Client: The target is a cupin domain-containing protein, with this sequence: MDISKNGTRPSNPGPDDFFTGTVRIDPLFNNDDPARTSGASVTFEPKARTAWHTHPYGQTLIVTAGSGLVQREGGPIEAINPGDVVWFPPEEKHWHGAGPDTAMTHIAVQEKAEDGPVTWMEKVTDAQYEGRE

The starting minibinder is: GNLHNSEAAKIFKKFKKAVKKLRKKLKKGKITLAELLKALEKYLKAFEELKEKIANGETPYPHEGYYLWEYQGSAKNVYRRLQREAQ

Predicted complex (target, then binder):
Amino acid sequence: MDISKNGTRPSNPGPDDFFTGTVRIDPLFNNDDPARTSGASVTFEPKARTAWHTHPYGQTLIVTAGSGLVQREGGPIEAINPGDVVWFPPEEKHWHGAGPDTAMTHIAVQEKAEDGPVTWMEKVTDAQYEGRE
Amino acid sequence: GNLHNSEAAKIFKKFKKAVKKLRKKLKKGKITLAELLKALEKYLKAFEELKEKIANGETPYPHEGYYLWEYQGSAKNVYRRLQREAQ
């Protein structure tokens, strides 16, 4: 049994390669074989969001603060709020982030794969984010 | 963006290519699993060296701490899975 004390884990800015706006990534765990789960608490400033991406084994979001947005490819933009749990199935192209006026924090949990836990794709444009495309 | 300049990302890209090539050779009987695991160890060492650089304040690129966390974790998981499956 290992207890990872709060305040002892590094905190990183989200890379501008894969995020729009200001994002903070706070790693929580990176479990090793035979487990393969990893998790982070991710905070988005208003309008900040991920690029379009997929996860080979899917991704779970647990919203903990603020007001967020999610969208799957070909679907509507949907709001998410604290206590909501989002499931993105394996290989479902999606994005998530904060709404326009409020920061958002969620825990993200995914599983590692041989090629990595995530495939990053194109950035979400302002037009897409605003629902104009 | 800074991904192409990340040392962790470069190590992981090479690791992934090596795993694909070595698994094909293993499947064809051209190498043993022990030889495959040995050939992958240099990438794990490269991640540990990068980890020491970051710990000593020698961060070569922005966001390197995030890239190290993501990519070292993935590479170790693959390596240990292959090692455990060999037993």
């Amino acid at each position: 049994m290992d207890i990872s004390k709060n305040g002892t884990r590094p905190s990183n800015p989200g890379p501008d390669d894969f995020f729009t706006g200001t994002v903070r990534i706070d790693p929580l765990f990176n479990n090793d074989d035979p487990a393969r789960t990893s998790g982070a608490s991710v905070t988005f400033e208003p309008k900040a969001r991920t690029a379009w991406h997929t996860h080979p084994y899917g991704q779970t979001l647990i919203v903990t603060a603020g007001s967020g947005l999610v969208q799957r490819e070909g679907g509507p933009i949907e709001a998410i709020n604290p206590g909501d749990v989002v499931w993105f199935p394996p290989e479902e192209k999606h994005w998530h982030g904060a709404g326009p006026d409020t920061a958002m924090t969620h825990i993200a949990v995914q599983e590692k794969a041989e090629d990595g836990p995530v495939t990053w794709m194109e950035k979400v444009t302002d037009a897409q984010y605003e629902g104009r495309e | 963006g800074n991904l192409h300049n990340s040392e962790a990302a470069k190590i992981f890209k090479k690791f992934k290519k090596a795993v694909k090539k070595l698994r094909k050779k293993l499947k064809k009987g051209k190498i043993t699993l022990a030889e495959l695991l040995k050939a992958l160890e240099k990438y794990l060492k490269a991640f540990e060296e990068l980890k020491e650089k970051i710990a000593n304040g020698e961060t070569p690129y922005p966001h390197e701490g995030y890239y190290l966390w993501e990519y070292q974790g993935s590479a170790k998981n693959v390596y240990r899975r292959l090692q455990r499956e060999a037993q």

Consultant: None of these binders has been made or tested, so all structures and binding effects are predictions.

Client: Is the binder edit E70M bad news for binding?

Consultant: No, it is predicted to be neither good nor bad. E70, on the binder's third helix, only grazes target P117, while methionine rests against it. A nonpolar side chain suits a proline ring, but the closer contact brings no clear benefit, so the starting sequence remains the working design.

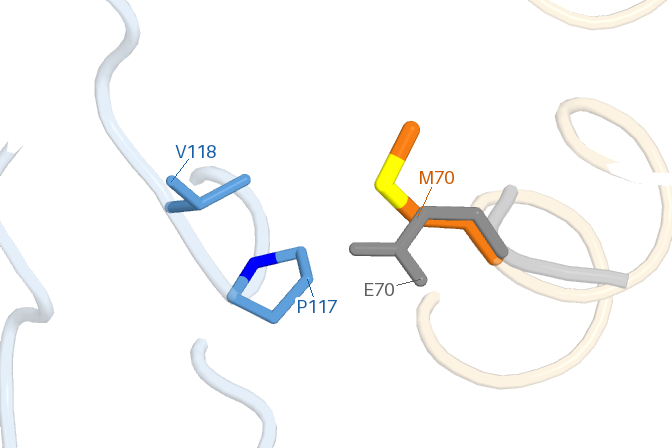
E70M beside target P117 and V118, with the old side chain in gray, the new one in orange and target residues in blue. Here and below, any dashes link polar atoms that lie close in one sampled model; only those that persist from model to model count as bonds in the text.

Client: Is the R84I mutant a stronger binder than the working design?

Consultant: No, it is predicted to be far weaker. R84, on helix 3, forms a salt bridge with D33 in a target loop. Isoleucine has no charge to offer that aspartate, and the mutant has no reliable placement on the target, which suggests that the bridge is an anchor. R84 stays.

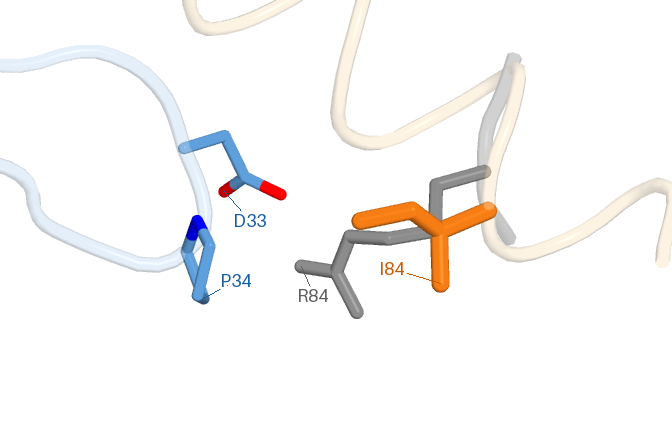
R84I beside target D33 and P34.

Client: Suppose I introduce E70L, R81F and R84V together. What happens to binding?

Consultant: Predicted binding drops sharply, and the edits are set aside. Binder E70 only brushes target P117, but R81 and R84 both pair with target D33. With nonpolar replacements, no dependable bound arrangement emerges. The lost charges are the likely cause, though this mutant cannot separate the edits.

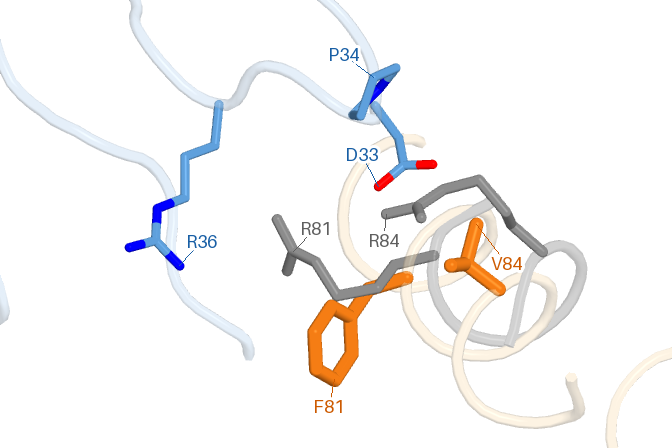
R81F and R84V laid onto the earlier design's pose, near target D33, P34 and R36.

Client: What is R81L alone likely to do to binding?

Consultant: It is expected to diminish it greatly. Binder R81 bridges to target D33 but also lies near the like charge of target R36. Leucine removes both the attraction and the possible repulsion, and the binder's placement becomes uncertain. The attraction seems to matter more, so R81 stays.

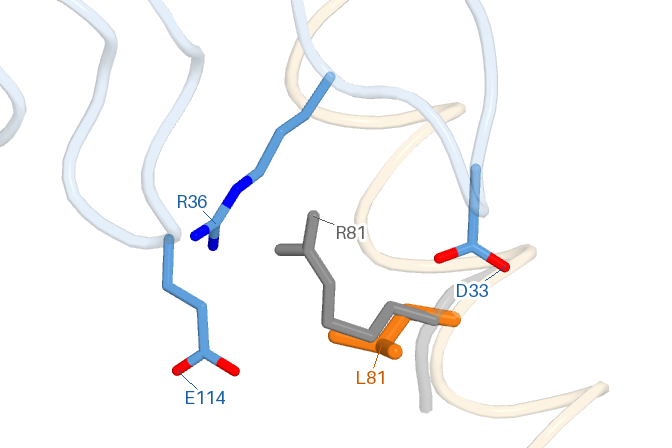
R81L with target D33, R36 and E114.

Client: Does R81Y compromise recognition of the target?

Consultant: Yes, predicted recognition is badly compromised. Tyrosine is large and can donate a hydrogen bond, but it cannot reproduce the salt bridge to target D33, and again no convincing complex results. Taken with leucine, this points to a need for charge rather than bulk. The working design is unchanged.

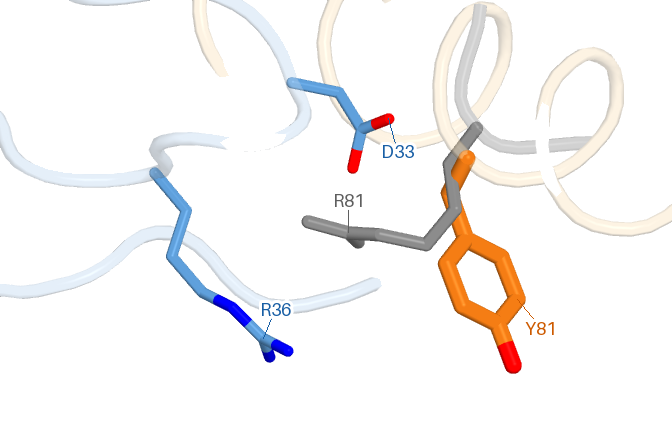
R81Y with target D33 and R36.

Client: Is H63Y bad news for binding?

Consultant: No, the prediction is very good news. H63, on helix 3, lies against target P13 and P15 and hydrogen-bonds to the P13 backbone. Tyrosine gives up that bond but covers the target loop along P13, G14, P15 and D16. Its larger ring plausibly suits the surface that prolines and glycine present. Binder L3 loses its packing with target F18, as does binder V19 with target E114, yet H63Y joins the working design.

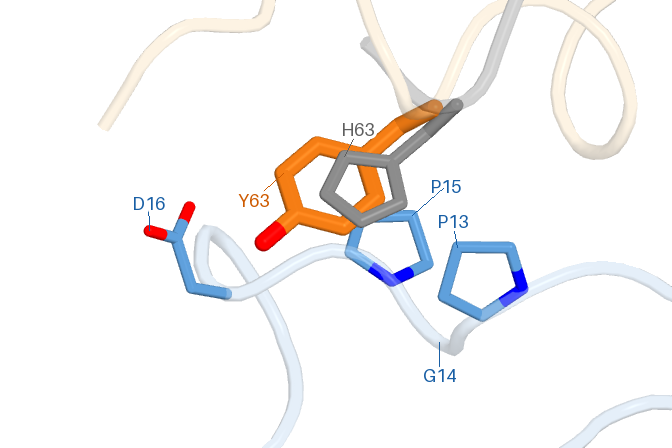
H63Y with target P13, G14, P15 and D16.

Client: Is the W69F mutant a stronger binder than this working design?

Consultant: No, it is computed to be equivalent. Like tryptophan, phenylalanine at this helix 3 position sits against target P27 and N30 and keeps a backbone hydrogen bond to N30. It also reaches target F29, while binder Y66 loses contact with target N12. Either ring appears adequate for this strand, and W69 stays.

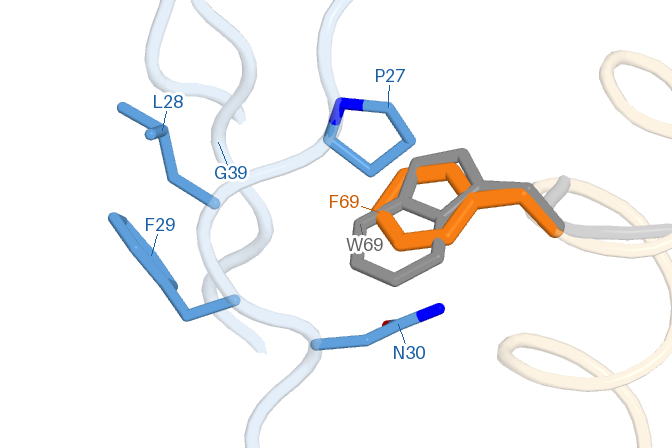
W69F with target P27, F29, N30 and G39.

Client: If I introduce K16G, what happens to binding?

Consultant: Predicted binding stays put. K16, on helix 1, leans on target D115, whereas glycine has no side chain and makes no lasting contact. That interaction looks dispensable here, but the edit is not adopted.

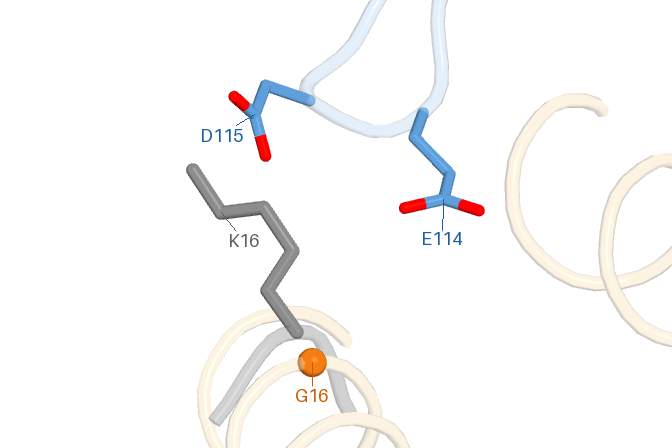
K16G near target E114 and D115.

Client: What are G1S, L3Y and N77F together likely to do?

Consultant: Likely nothing, by the prediction. In the binder's opening loop, S1 gains a hydrogen bond to target D17, and Y3 keeps the backbone bond to D17 while meeting target F18. On helix 3, F77 gives up asparagine's hydrogen bond to the target A35 backbone, stays against target K112 and adds D33, R36 and A113. Binder Y66 slips off target N12. Gains and losses may cancel, and the set is not kept.

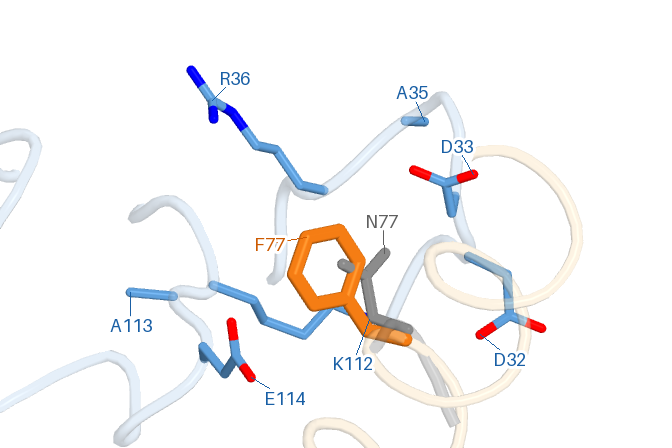
N77F among target D33, A35, R36, K112 and A113.

Client: Does G1S alone compromise recognition?

Consultant: No, modelled recognition is unaffected. Glycine skims target D16 and D17, and here serine only skims D17. Binder N2 gains a hydrogen bond to target D16 and packing with D17, without evident benefit. The working design stays as it is.

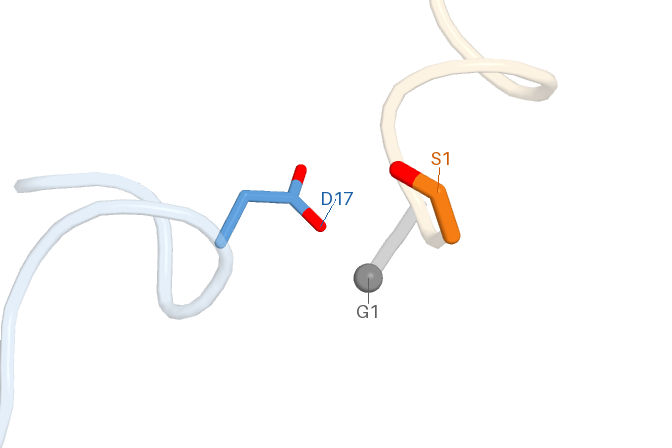
G1S beside target D17.

Client: Are F12W, Y63K and Y66S together bad news?

Consultant: Yes, very bad news for predicted binding. F12, on helix 1, lies against target D115 and G116. On helix 3, Y63 covers target P13 through D16, and Y66 meets target N12, P15 and I25. The mutant has no trustworthy position on the target. Removing both tyrosine rings could strip the packing from that loop, though the bulkier tryptophan may contribute too. None is kept.

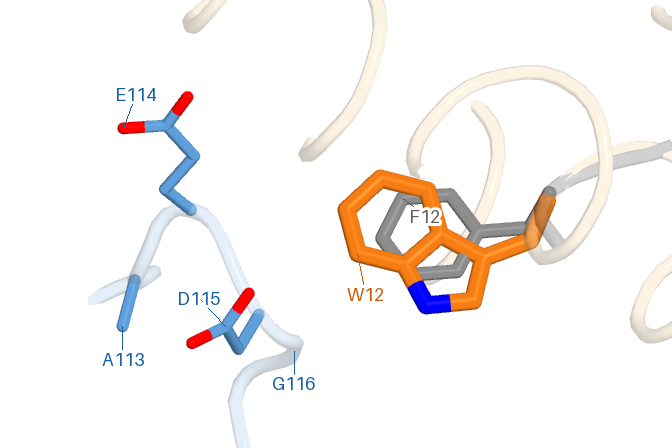
F12W laid onto the earlier design's pose, near target A113 through G116.

Client: Is the R84Y mutant a stronger binder than the working design?

Consultant: No, it is predicted to be much weaker. The salt bridge to target D33 disappears, and tyrosine finds no stable contact in its place. As with isoleucine, an uncharged side chain seems unable to stand in for R84, which stays.

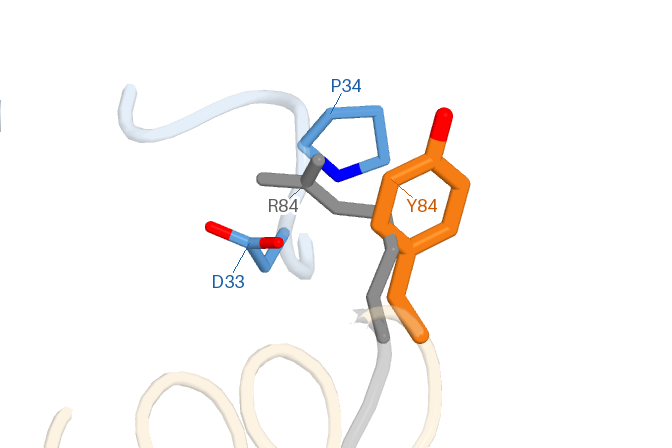
R84Y beside target D33 and P34.

Client: Say I introduce S74T. What happens to binding?

Consultant: Predicted binding increases. S74, on helix 3, hardly reaches target K112 and P117, whereas threonine settles against target G116. Its extra methyl group probably fills a small space beside the glycine, whose lack of a side chain allows a close approach. S74T joins H63Y in the working design.

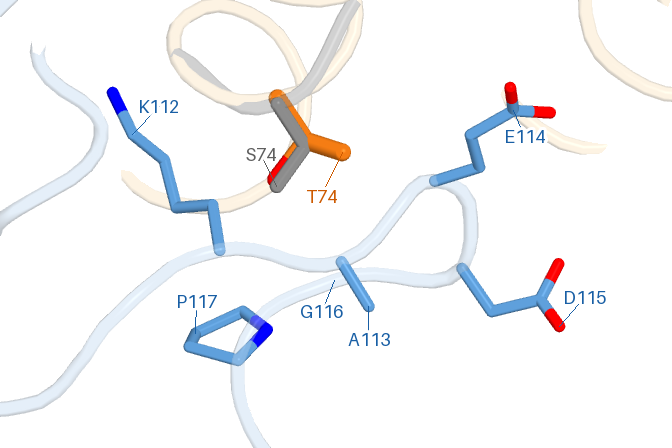
S74T with the target loop from K112 to P117.

Client: What is H4E likely to do to binding?

Consultant: Nothing much is expected. Neither histidine nor glutamate at this binder loop position stays in contact with the target, so the new charge has no obvious partner. The working design is unchanged.

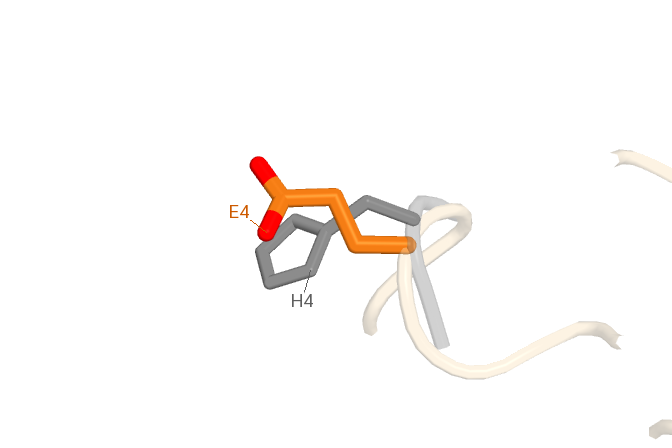
H4E, with no target residue close enough to be drawn.

Client: Do G1S, H4E and Y61N together compromise recognition?

Consultant: No, predicted recognition improves. Binder G1's backbone hydrogen bond to target D16 gives way to a bond from S1 to target D17. Binder loop residue Y61 loses its own bond to D17, and neither N61 nor E4 engages the target. Binder L3 gains packing with target D17, and binder Y66 with target F18.

Removing the tyrosine might let its neighbors settle around that loop. But although G1S and H4E each look neutral alone, no mutant isolates Y61N, so the credit goes to the combination. All three enter the working design.

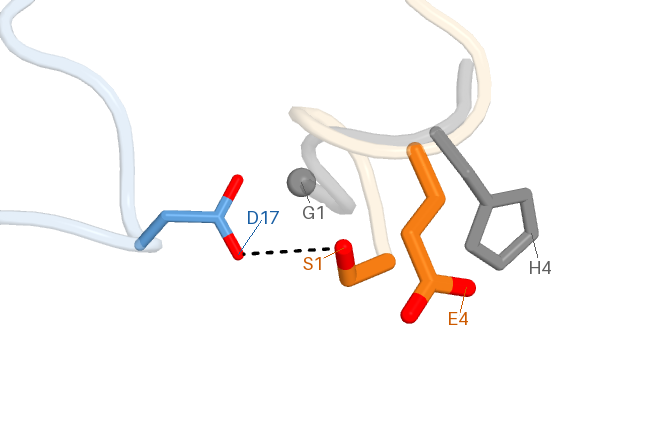
G1S and H4E near target D17, with the old binder laid onto the new pose.

Client: Are L3A, Y66F and E70M together bad news?

Consultant: Yes, they are bad news for predicted binding. Binder A3 keeps leucine's contacts with target D17 and F18, and M70 sits on target P117 as glutamate now does. Binder F66 holds target N12, P15 and I25 but loses F18. Elsewhere, binder S1 and Y67 lose their hydrogen bonds to target D17, though binder N2 gains a backbone bond there, and binder K16 loses a salt bridge to target D115. A loosened polar network may explain the decline, but no single edit can be blamed. The set is dropped.

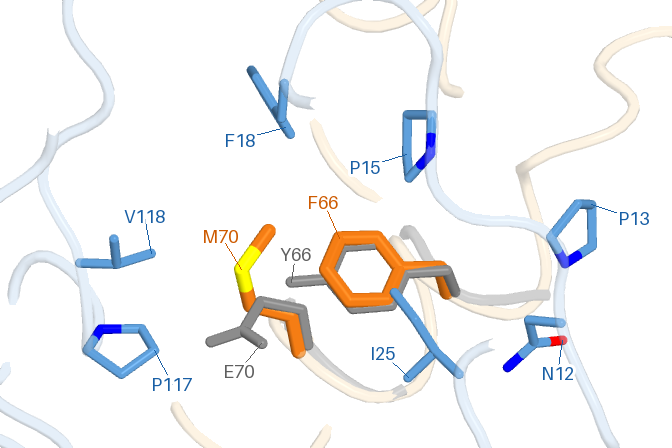
Y66F and E70M with target N12, P15, F18, I25 and P117.

Client: Is the P62I mutant a stronger binder than the working design?

Consultant: No, it is modelled as equivalent. Proline and isoleucine at this binder loop position both just brush target P13, so the swap adds little. Binder K16 stops resting on target D115 at no apparent cost. P62 stays.

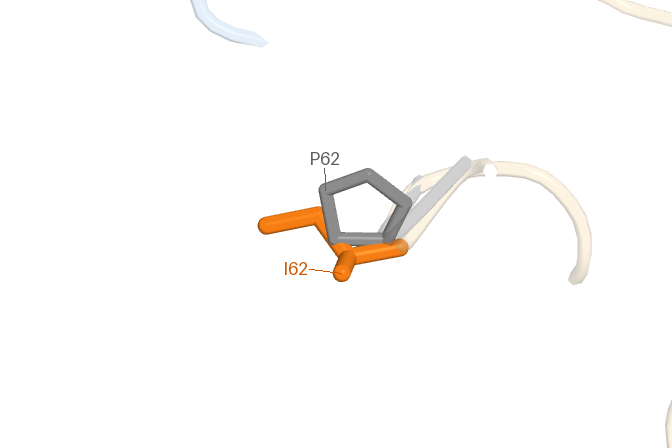
P62I, with no target residue near enough to be drawn.

Client: If I introduce Y71N, what happens to binding?

Consultant: Computed binding stays put. Y71, on helix 3, has only a glancing contact with target F18, and asparagine has none that persists. This ring appears peripheral, and the edit is not adopted.

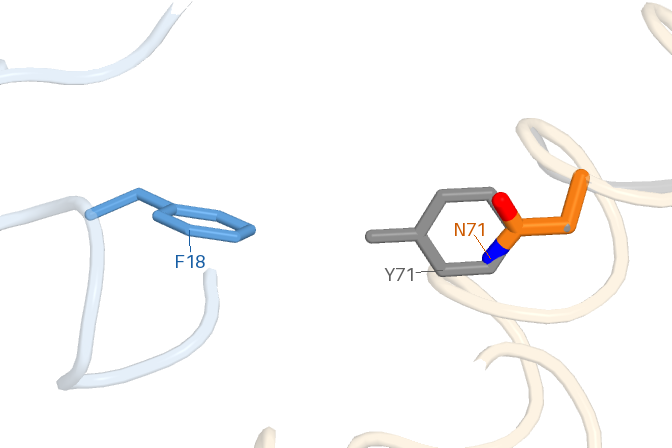
Y71N near target F18.

Client: What are F12N, Y66G and R84K together likely to do?

Consultant: They are predicted to diminish binding greatly. Binder N12 lacks phenylalanine's contact with target D115, and binder K16 loses its packing and salt bridge there too. Binder Y66 spans target N12, P15, F18 and I25, whereas glycine scarcely reaches target N12 and may also loosen helix 3. Binder K84 keeps the bridge to target D33, so the lost rings are the likelier cause, though that does not show lysine to be harmless. None is kept.

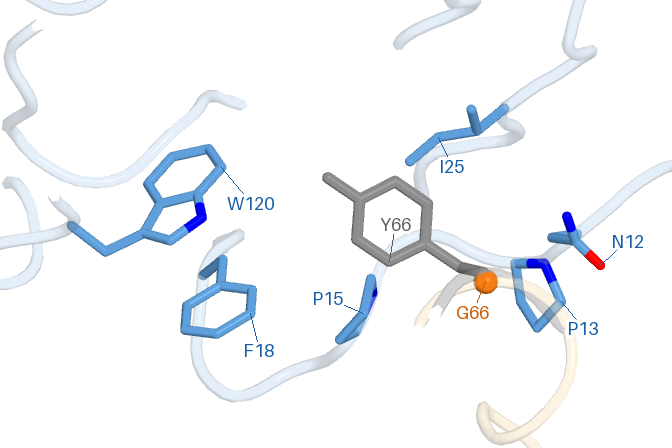
Y66G with target N12, P15, F18, I25 and W120.

Client: Which design is best overall?

Consultant: The working design with G1S, H4E, Y61N, H63Y and S74T. It is predicted to bind far better than the start, with a confidently modelled interface. Its sequence is: SNLENSEAAKIFKKFKKAVKKLRKKLKKGKITLAELLKALEKYLKAFEELKEKIANGETPNPYEGYYLWEYQGTAKNVYRRLQREAQ

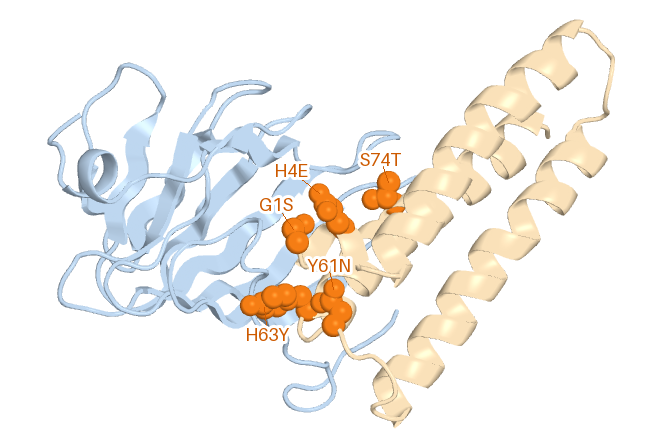
The final complex, with the target in pale blue, the binder in pale orange and side chains that differ from the start as orange spheres.

Client: What does this target want from a binder?

Consultant: The predictions favor an interface carried mainly by binder helix 3, with arginines at 81 and 84 facing target D33. They favor aromatic rings along the target loop from N12 to F18, most clearly tyrosine at binder 63 and probably at 66, which changes only alongside other edits. Binder 69 accepts tryptophan or phenylalanine against the target strands, and threonine is preferred to serine at 74, beside target G116. Binder S1, E4 and N61 are favored as a set.

Binder Y67 hydrogen-bonds to target D17, and binder R80 and R23 bridge to target D32 and E114 respectively, but no mutant probes those positions. Single edits at binder 16, 62, 70 and 71 make little difference, so an added contact is not automatically a gain. Above all, the predictions argue against uncharged replacements at 81 or 84, and against combinations that strip the rings from 63 or 66.